# Substitutions in a minibinder against a heavy-metal-associated domain

The target is a heavy-metal-associated domain-containing protein from an Acidobacteriota bacterium.

Target sequence: MSEQIHLTVTGMTCGGCERAVARALQRLDGVTAVQASHEAERVDVTREGDVPDRATIVAAIETLGYVVPAHTDAG

Starting binder sequence: SMRRRARFFARAAAGEGLARLSDRELDDLQDDFVDFAIDYVQENPSARARREIARMHQALVRRIERTKRRHRNA

A model of the two together, with the target as the first chain:
Amino acid sequence: MSEQIHLTVTGMTCGGCERAVARALQRLDGVTAVQASHEAERVDVTREGDVPDRATIVAAIETLGYVVPAHTDAG
Amino acid sequence: SMRRRARFFARAAAGEGLARLSDRELDDLQDDFVDFAIDYVQENPSARARREIARMHQALVRRIERTKRRHRNA
């Protein structure tokens, strides 16, 4: 079953930052699509099944130096 | 090797060799760094390693953006 996970991500300032986040997340098992927007401060991840979990996605984003707030309120 | 790759990306993050790369080559370099960064942190799962990788990535992205801007203004 395909699911979308929506994250607020700050610290992305350019299209290159979007590319890096998308690349890092697409390497994770179970991820089928990634959309990142620095202007919207948003990353949407499509996964097949229940992996990767949110914590794994957050860790990959933080490896690149971006910030995922403790709660996601971007709606 | 991981150590050889780390030295390469540290030089690139300091700006070495970027000026002669096309926009496509700069994108490829960034993709290669992301692959390296994930592998490096998996093999070195410490807060120190994560901070160093994040710092290097931010420096590299800043340099890549600057270089792409120069290409557009040339």

All structures and binding outcomes here are computed, not measured.

## 1. D31->P

Q: What does D31->P do in the binder's second helix?

A: Predicted affinity is about unchanged. Proline keeps the contact with target R23 but gives up aspartate's salt bridge to target R19. Binder Q30 and H57 lose their hydrogen bonds to the target backbone, while binder V34 gains contact with target L64. These contacts do not explain why a residue that usually strains helices is tolerated. The starting design remains the template for the next mutant.

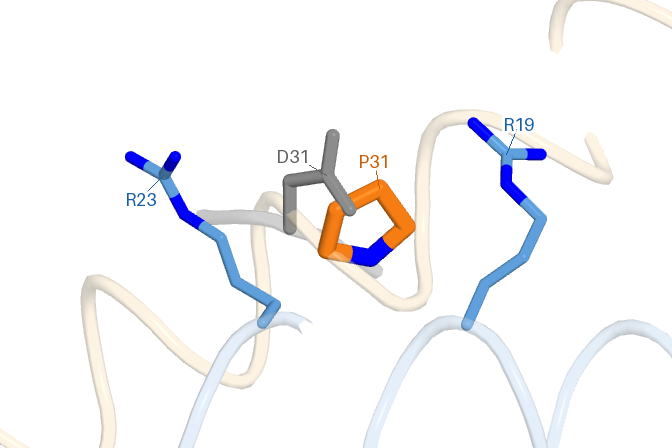
D31->P near target R19 and R23, with the old side chain gray, the new one orange and target residues blue. These views use one predicted model apiece and draw its polar contacts as dashes; the text follows the consensus of the predictions, so the two can differ.

## 2. Q30->W

Q: How does Q30->W fare on the same helix?

A: The mutant is predicted to bind worse. Like glutamine, tryptophan touches target G16 and hydrogen-bonds to its backbone, and it also reaches target R19 and A20. Binder H57, however, no longer rests against target L64. The bulky ring may disturb the fit elsewhere, and the template stays.

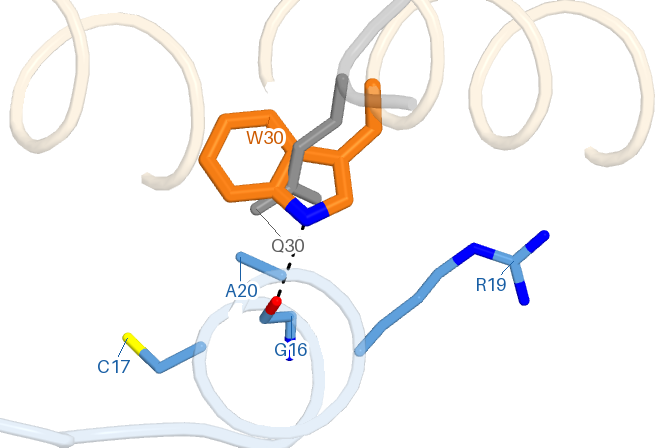
Q30->W beside target G16, C17, R19 and A20.

## 3. Q58->M

Q: What follows from Q58->M in the binder's third helix?

A: Predicted affinity increases. Glutamine only grazes target L64, G65 and Y66, whereas methionine settles against G65 and Y66. A flexible, nonpolar chain plausibly suits this aromatic loop surface. Binder D27 and D31 also gain hydrogen bonds involving backbone atoms, with target R19 and R23 respectively. This mutant becomes the template.

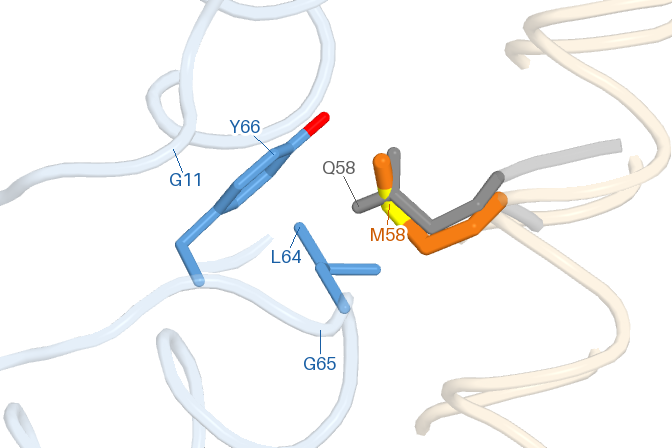
Q58->M with target G11, L64, G65 and Y66.

## 4. D31->N

Q: What happens with D31->N, which keeps the shape and removes the charge?

A: It is computed to be unfavorable and is set aside. In this template, binder D31 forms salt bridges with target R19 and R23; asparagine merely touches R23. Binder K68 also ends up near the similarly positive R19. The lost charge pairing is a likely cost, although proline was tolerated earlier, when D31 bridged only to R19.

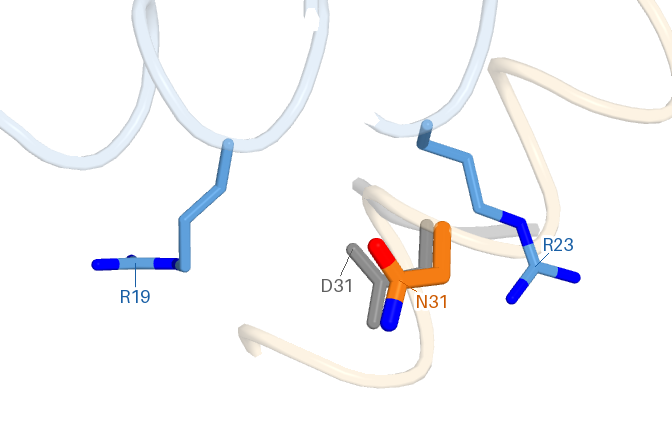
D31->N facing target R19 and R23.

## 5. E65->D

Q: How does shortening a third-helix side chain with E65->D affect the design?

A: Predicted affinity decreases, so the template keeps E65. Glutamate lies against target C14, which aspartate hardly reaches. Farther away, binder D27 loses its salt bridge and hydrogen bond with target R19. The contacts do not reveal which loss matters.

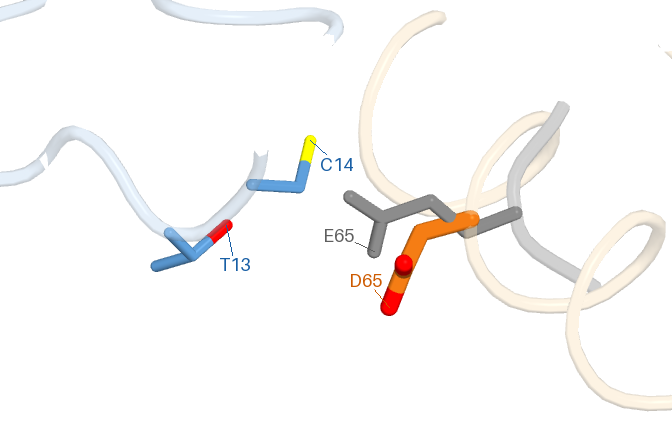
E65->D near target T13 and C14.

## 6. Q30->E

Q: What comes of adding a negative charge with Q30->E?

A: This mutant is predicted to bind worse and is dropped. Glutamine here only brushes target G16, C17, R19 and A20. Glutamate makes firmer contact with G16 and R19 but forms no salt bridge, and binder D31 loses its bridge to target R23. Binder H57 and V61 gain contacts, apparently too little to compensate.

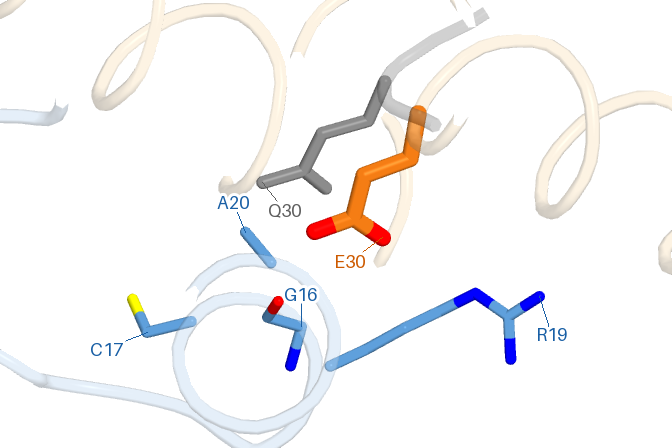
Q30->E alongside target G16, C17, R19 and A20.

## 7. V41->S

Q: What is the effect of V41->S in the second helix?

A: The substitution is computed to be neutral. Valine has only a glancing contact with target T63, while serine hydrogen-bonds to it. Such a bond may do little more than replace one to water. The template retains valine.

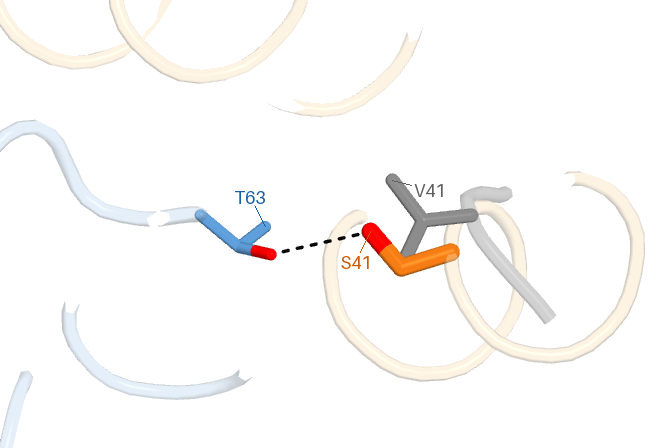
V41->S next to target T63.

## 8. Q30->H

Q: How does the binder respond to Q30->H?

A: It is predicted to bind better. Histidine turns glutamine's faint contacts into steady packing against target A20, with no other contacts changing. A compact, largely uncharged ring may fit this stretch of helix more easily than bulky tryptophan or charged glutamate. H30 is carried into the template.

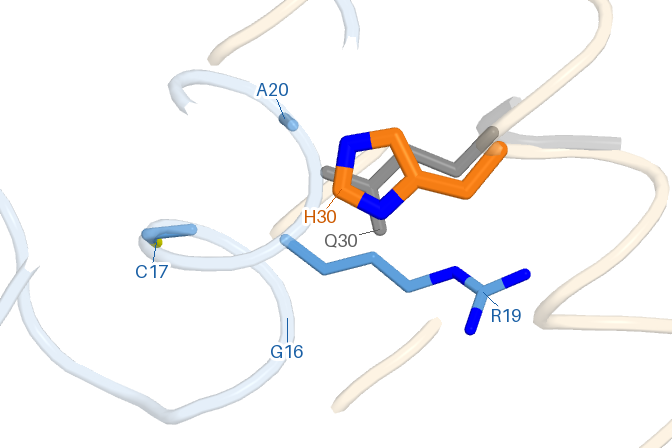
Q30->H with target G16, C17, R19 and A20.

## 9. H57->F

Q: What results from exchanging rings in the third helix with H57->F?

A: Predicted affinity decreases sharply, and H57 stays. Both rings lie against target L64 and Y66, and phenylalanine also reaches target A20, but it cannot reproduce histidine's hydrogen bond to the L64 backbone. Covering that polar group without offering a partner could be costly. The bond's absence alone is probably not the whole reason, since D31->P lost it without penalty.

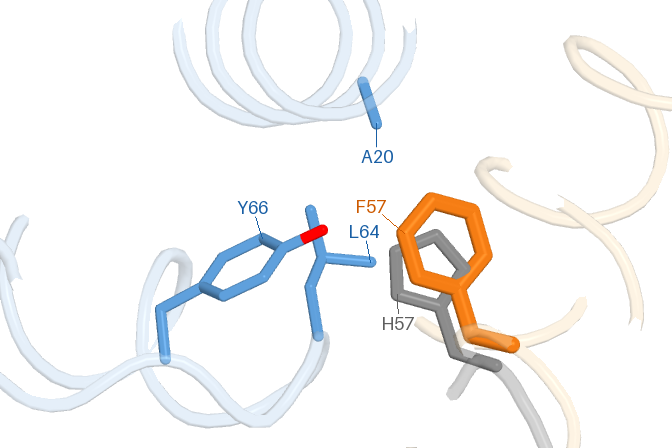
H57->F among target A20, L64 and Y66.

## 10. E65->D

Q: What does E65->D do in the template containing H30?

A: Predicted affinity holds about level. Glutamate now only skims target T13 and C14, and aspartate makes no lasting contact, so there seems little to lose. The contrast with mutant 5 suggests that this substitution's effect depends on its surroundings. E65 is kept.

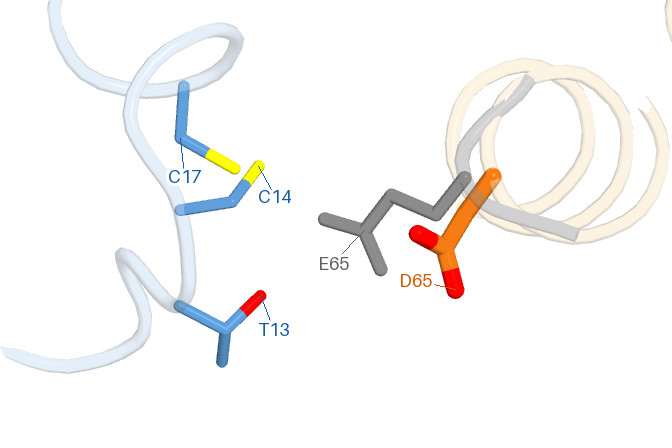
E65->D near target T13, C14 and C17.

## 11. E65->K

Q: And what about reversing the charge with E65->K?

A: The mutant is predicted to bind about as well as the template, which stays. Lysine replaces glutamate's marginal contacts with a hydrogen bond to target T13. This position appears to have little preference for either charge.

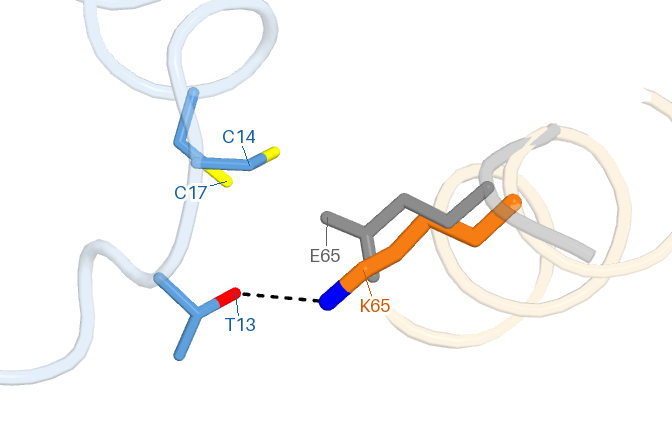
E65->K near target T13, C14 and C17.

## 12. D35->E

Q: How does lengthening a second-helix acid with D35->E turn out?

A: It is computed to make little difference. Both acids form salt bridges with target R23 and R27. Glutamate adds packing against them, while the backbone hydrogen bonds linking binder 35 to R27 and binder D31 to R23 disappear. Charge may matter more than length here. The template keeps D35.

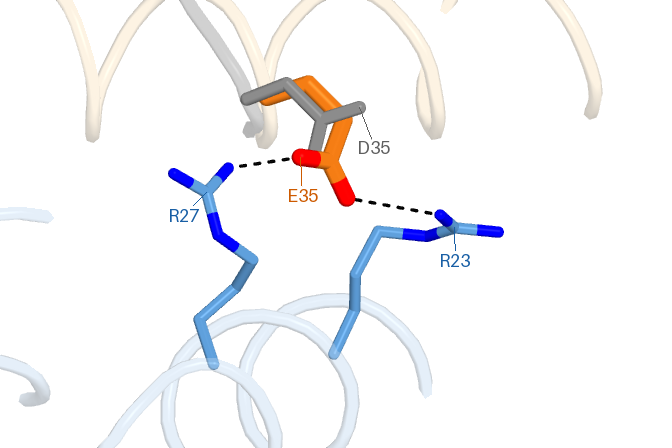
D35->E facing target R23 and R27.

## 13. D27->R + I38->M

Q: What happens when D27->R + I38->M are made together in the second helix?

A: The pair is computed to be favorable and enters the template. Binder I38 contacts target A24 and R27; methionine keeps those contacts and extends to target T63 and L64, spanning both helices. Binder D27 hardly meets target R19, whereas arginine lies against it despite their shared positive charge. Fuller packing is a plausible explanation, but neither substitution is tested alone, so neither can take the credit.

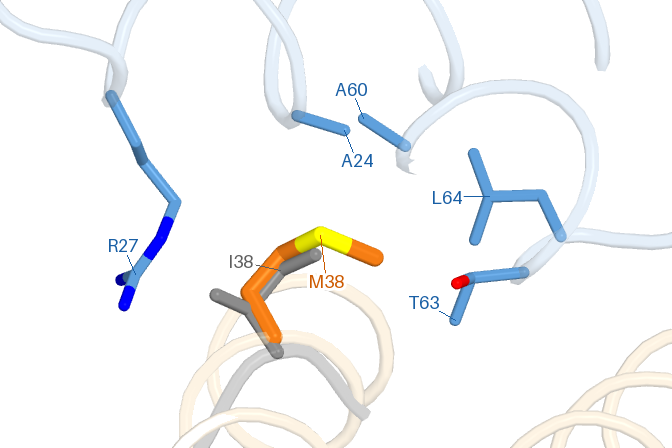
I38->M with target A24, R27, A60, T63 and L64.

## 14. R50->K + M58->Y

Q: How does R50->K + M58->Y play out in the third helix?

A: Predicted affinity is much the same, and neither substitution is adopted. Lysine, like arginine, scarcely reaches target T63. Tyrosine loses methionine's contact with target Y66, and the backbone hydrogen bond between binder A54 and target T63 goes too. The contacts leave it unclear why these losses cost so little.

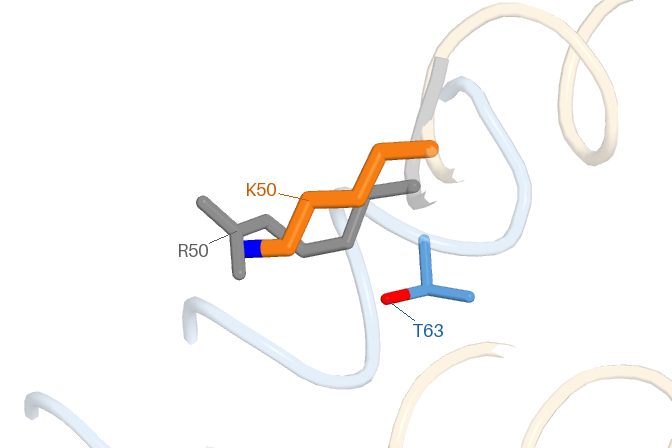
R50->K beside target T63.

## 15. Q42->R

Q: What does Q42->R bring to the second helix?

A: There is no appreciable change in predicted affinity. Glutamine has no stable contact with the target, and arginine brings a positive charge near target R27. Water or nearby binder acids may soften the repulsion. The template is unchanged.

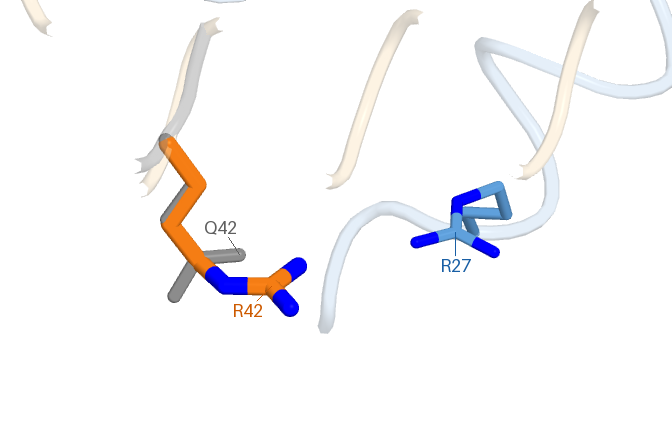
Q42->R near target R27.

## 16. D31->W

Q: Where does D31->W leave the design?

A: It is predicted to bind worse, so D31 remains. Tryptophan rests against target R23 but forfeits the salt bridges to target R19 and R23 and the backbone hydrogen bond with R23. Binder K68 again approaches target R19. Together with asparagine, this suggests that the charge matters in templates where D31 engages both arginines.

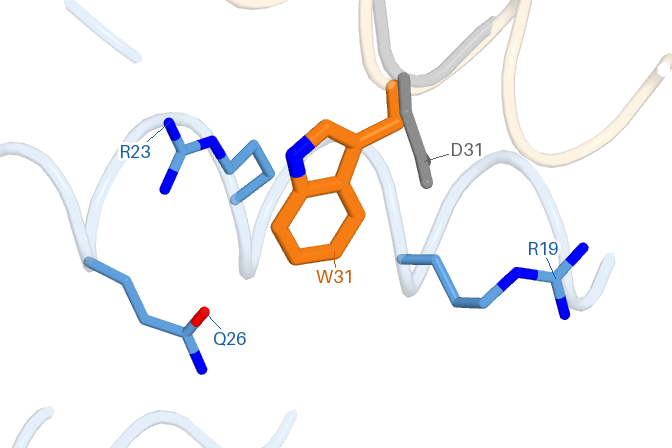
D31->W with target R19, R23 and Q26.

## 17. A37->Q

Q: What is the result of enlarging a second-helix residue with A37->Q?

A: Predicted affinity decreases, and alanine is retained. Alanine sits just within reach of target T63; glutamine hydrogen-bonds to its backbone and presses against T63 and L64. Binder V34 and R50 gain contacts too, but binder H30 leaves target A20, and binder I53 and A54 lose their hold on T63. The longer side chain may make room for itself by displacing its neighbors.

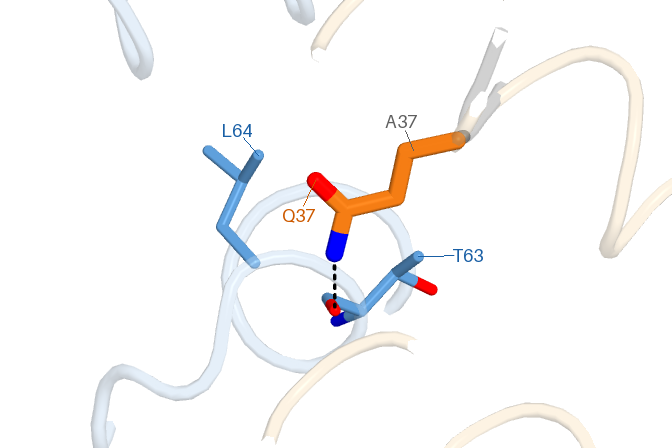
A37->Q against target T63 and L64.

## 18. M58->H

Q: What does M58->H do opposite the target's loop?

A: It is computed to be roughly neutral, leaving the template as it is. Like tyrosine, histidine loses the contact with target Y66, and binder A54 loses its backbone bond to target T63. Packing against Y66 therefore seems dispensable in this template, despite methionine's earlier advantage over glutamine.

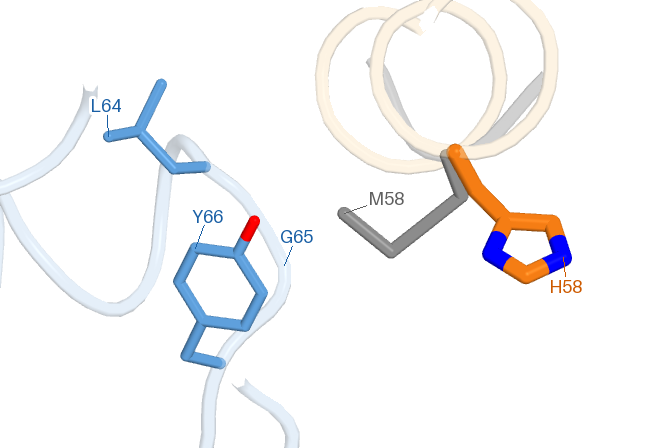
M58->H near target L64, G65 and Y66.

## 19. D39->E + V41->L

Q: How do two conservative second-helix substitutions, D39->E + V41->L, fare together?

A: The combination is computed to be unfavorable and is not kept. Glutamate preserves the salt bridge to target R27, and leucine, like valine, touches target T63. Binder M38, however, loses contact with target T63 and L64. The larger side chains may crowd it, though their separate effects are unknown.

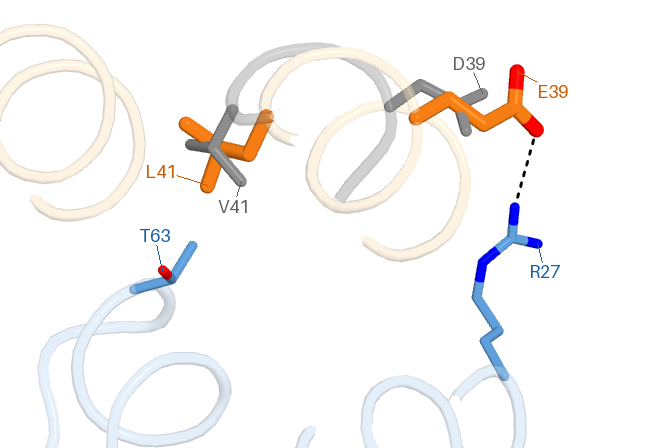
D39->E + V41->L with target R27 and T63.

## What this target wants from a binder

The best design is mutant 13, which carries D27->R + Q30->H + I38->M + Q58->M. It is predicted to bind far better than the starting design, and its interface is modelled with confidence.

Final binder sequence: SMRRRARFFARAAAGEGLARLSDRELRDLHDDFVDFAMDYVQENPSARARREIARMHMALVRRIERTKRRHRNA

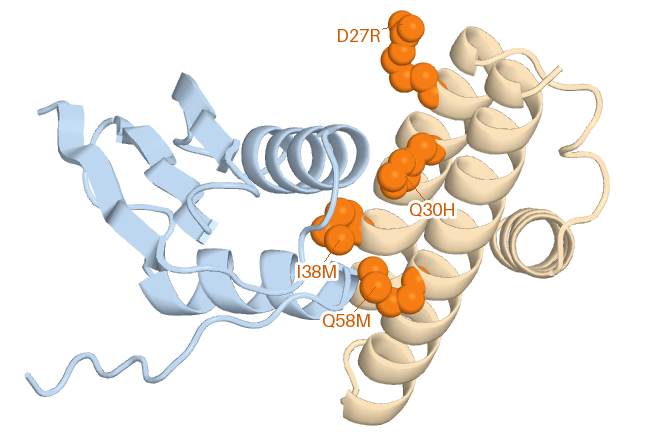
The whole final complex, with the target pale blue, the binder pale orange and side chains that differ from the start as orange spheres.

The predictions favor a row of acids, binder D31, D35 and D39, facing target R19, R23 and R27. Position 35 accepts either acid, while asparagine or tryptophan at 31 lowers predicted affinity.

Beside that row, they favor close packing: a compact histidine at binder 30 against target G16 and A20, V34 against target A20, R23 and A24, and M38 reaching from target A24 to T63 and L64. The support for M38 comes only in combination with binder R27.

On the third helix, the clearest preference is for histidine at 57, which both contacts target L64 and Y66 and hydrogen-bonds to the L64 backbone. Binder I53 and A54 meet target T63. Methionine is favored over glutamine at 58, although later templates tolerate rings there, and binder positions 42 and 65 appear permissive in the later designs.

The predictions argue against phenylalanine at binder 57, tryptophan or glutamate at 30, glutamine at 37, and enlarging 39 and 41 together. For this target, an added contact often fails to raise predicted affinity, especially when it unsettles those already in place.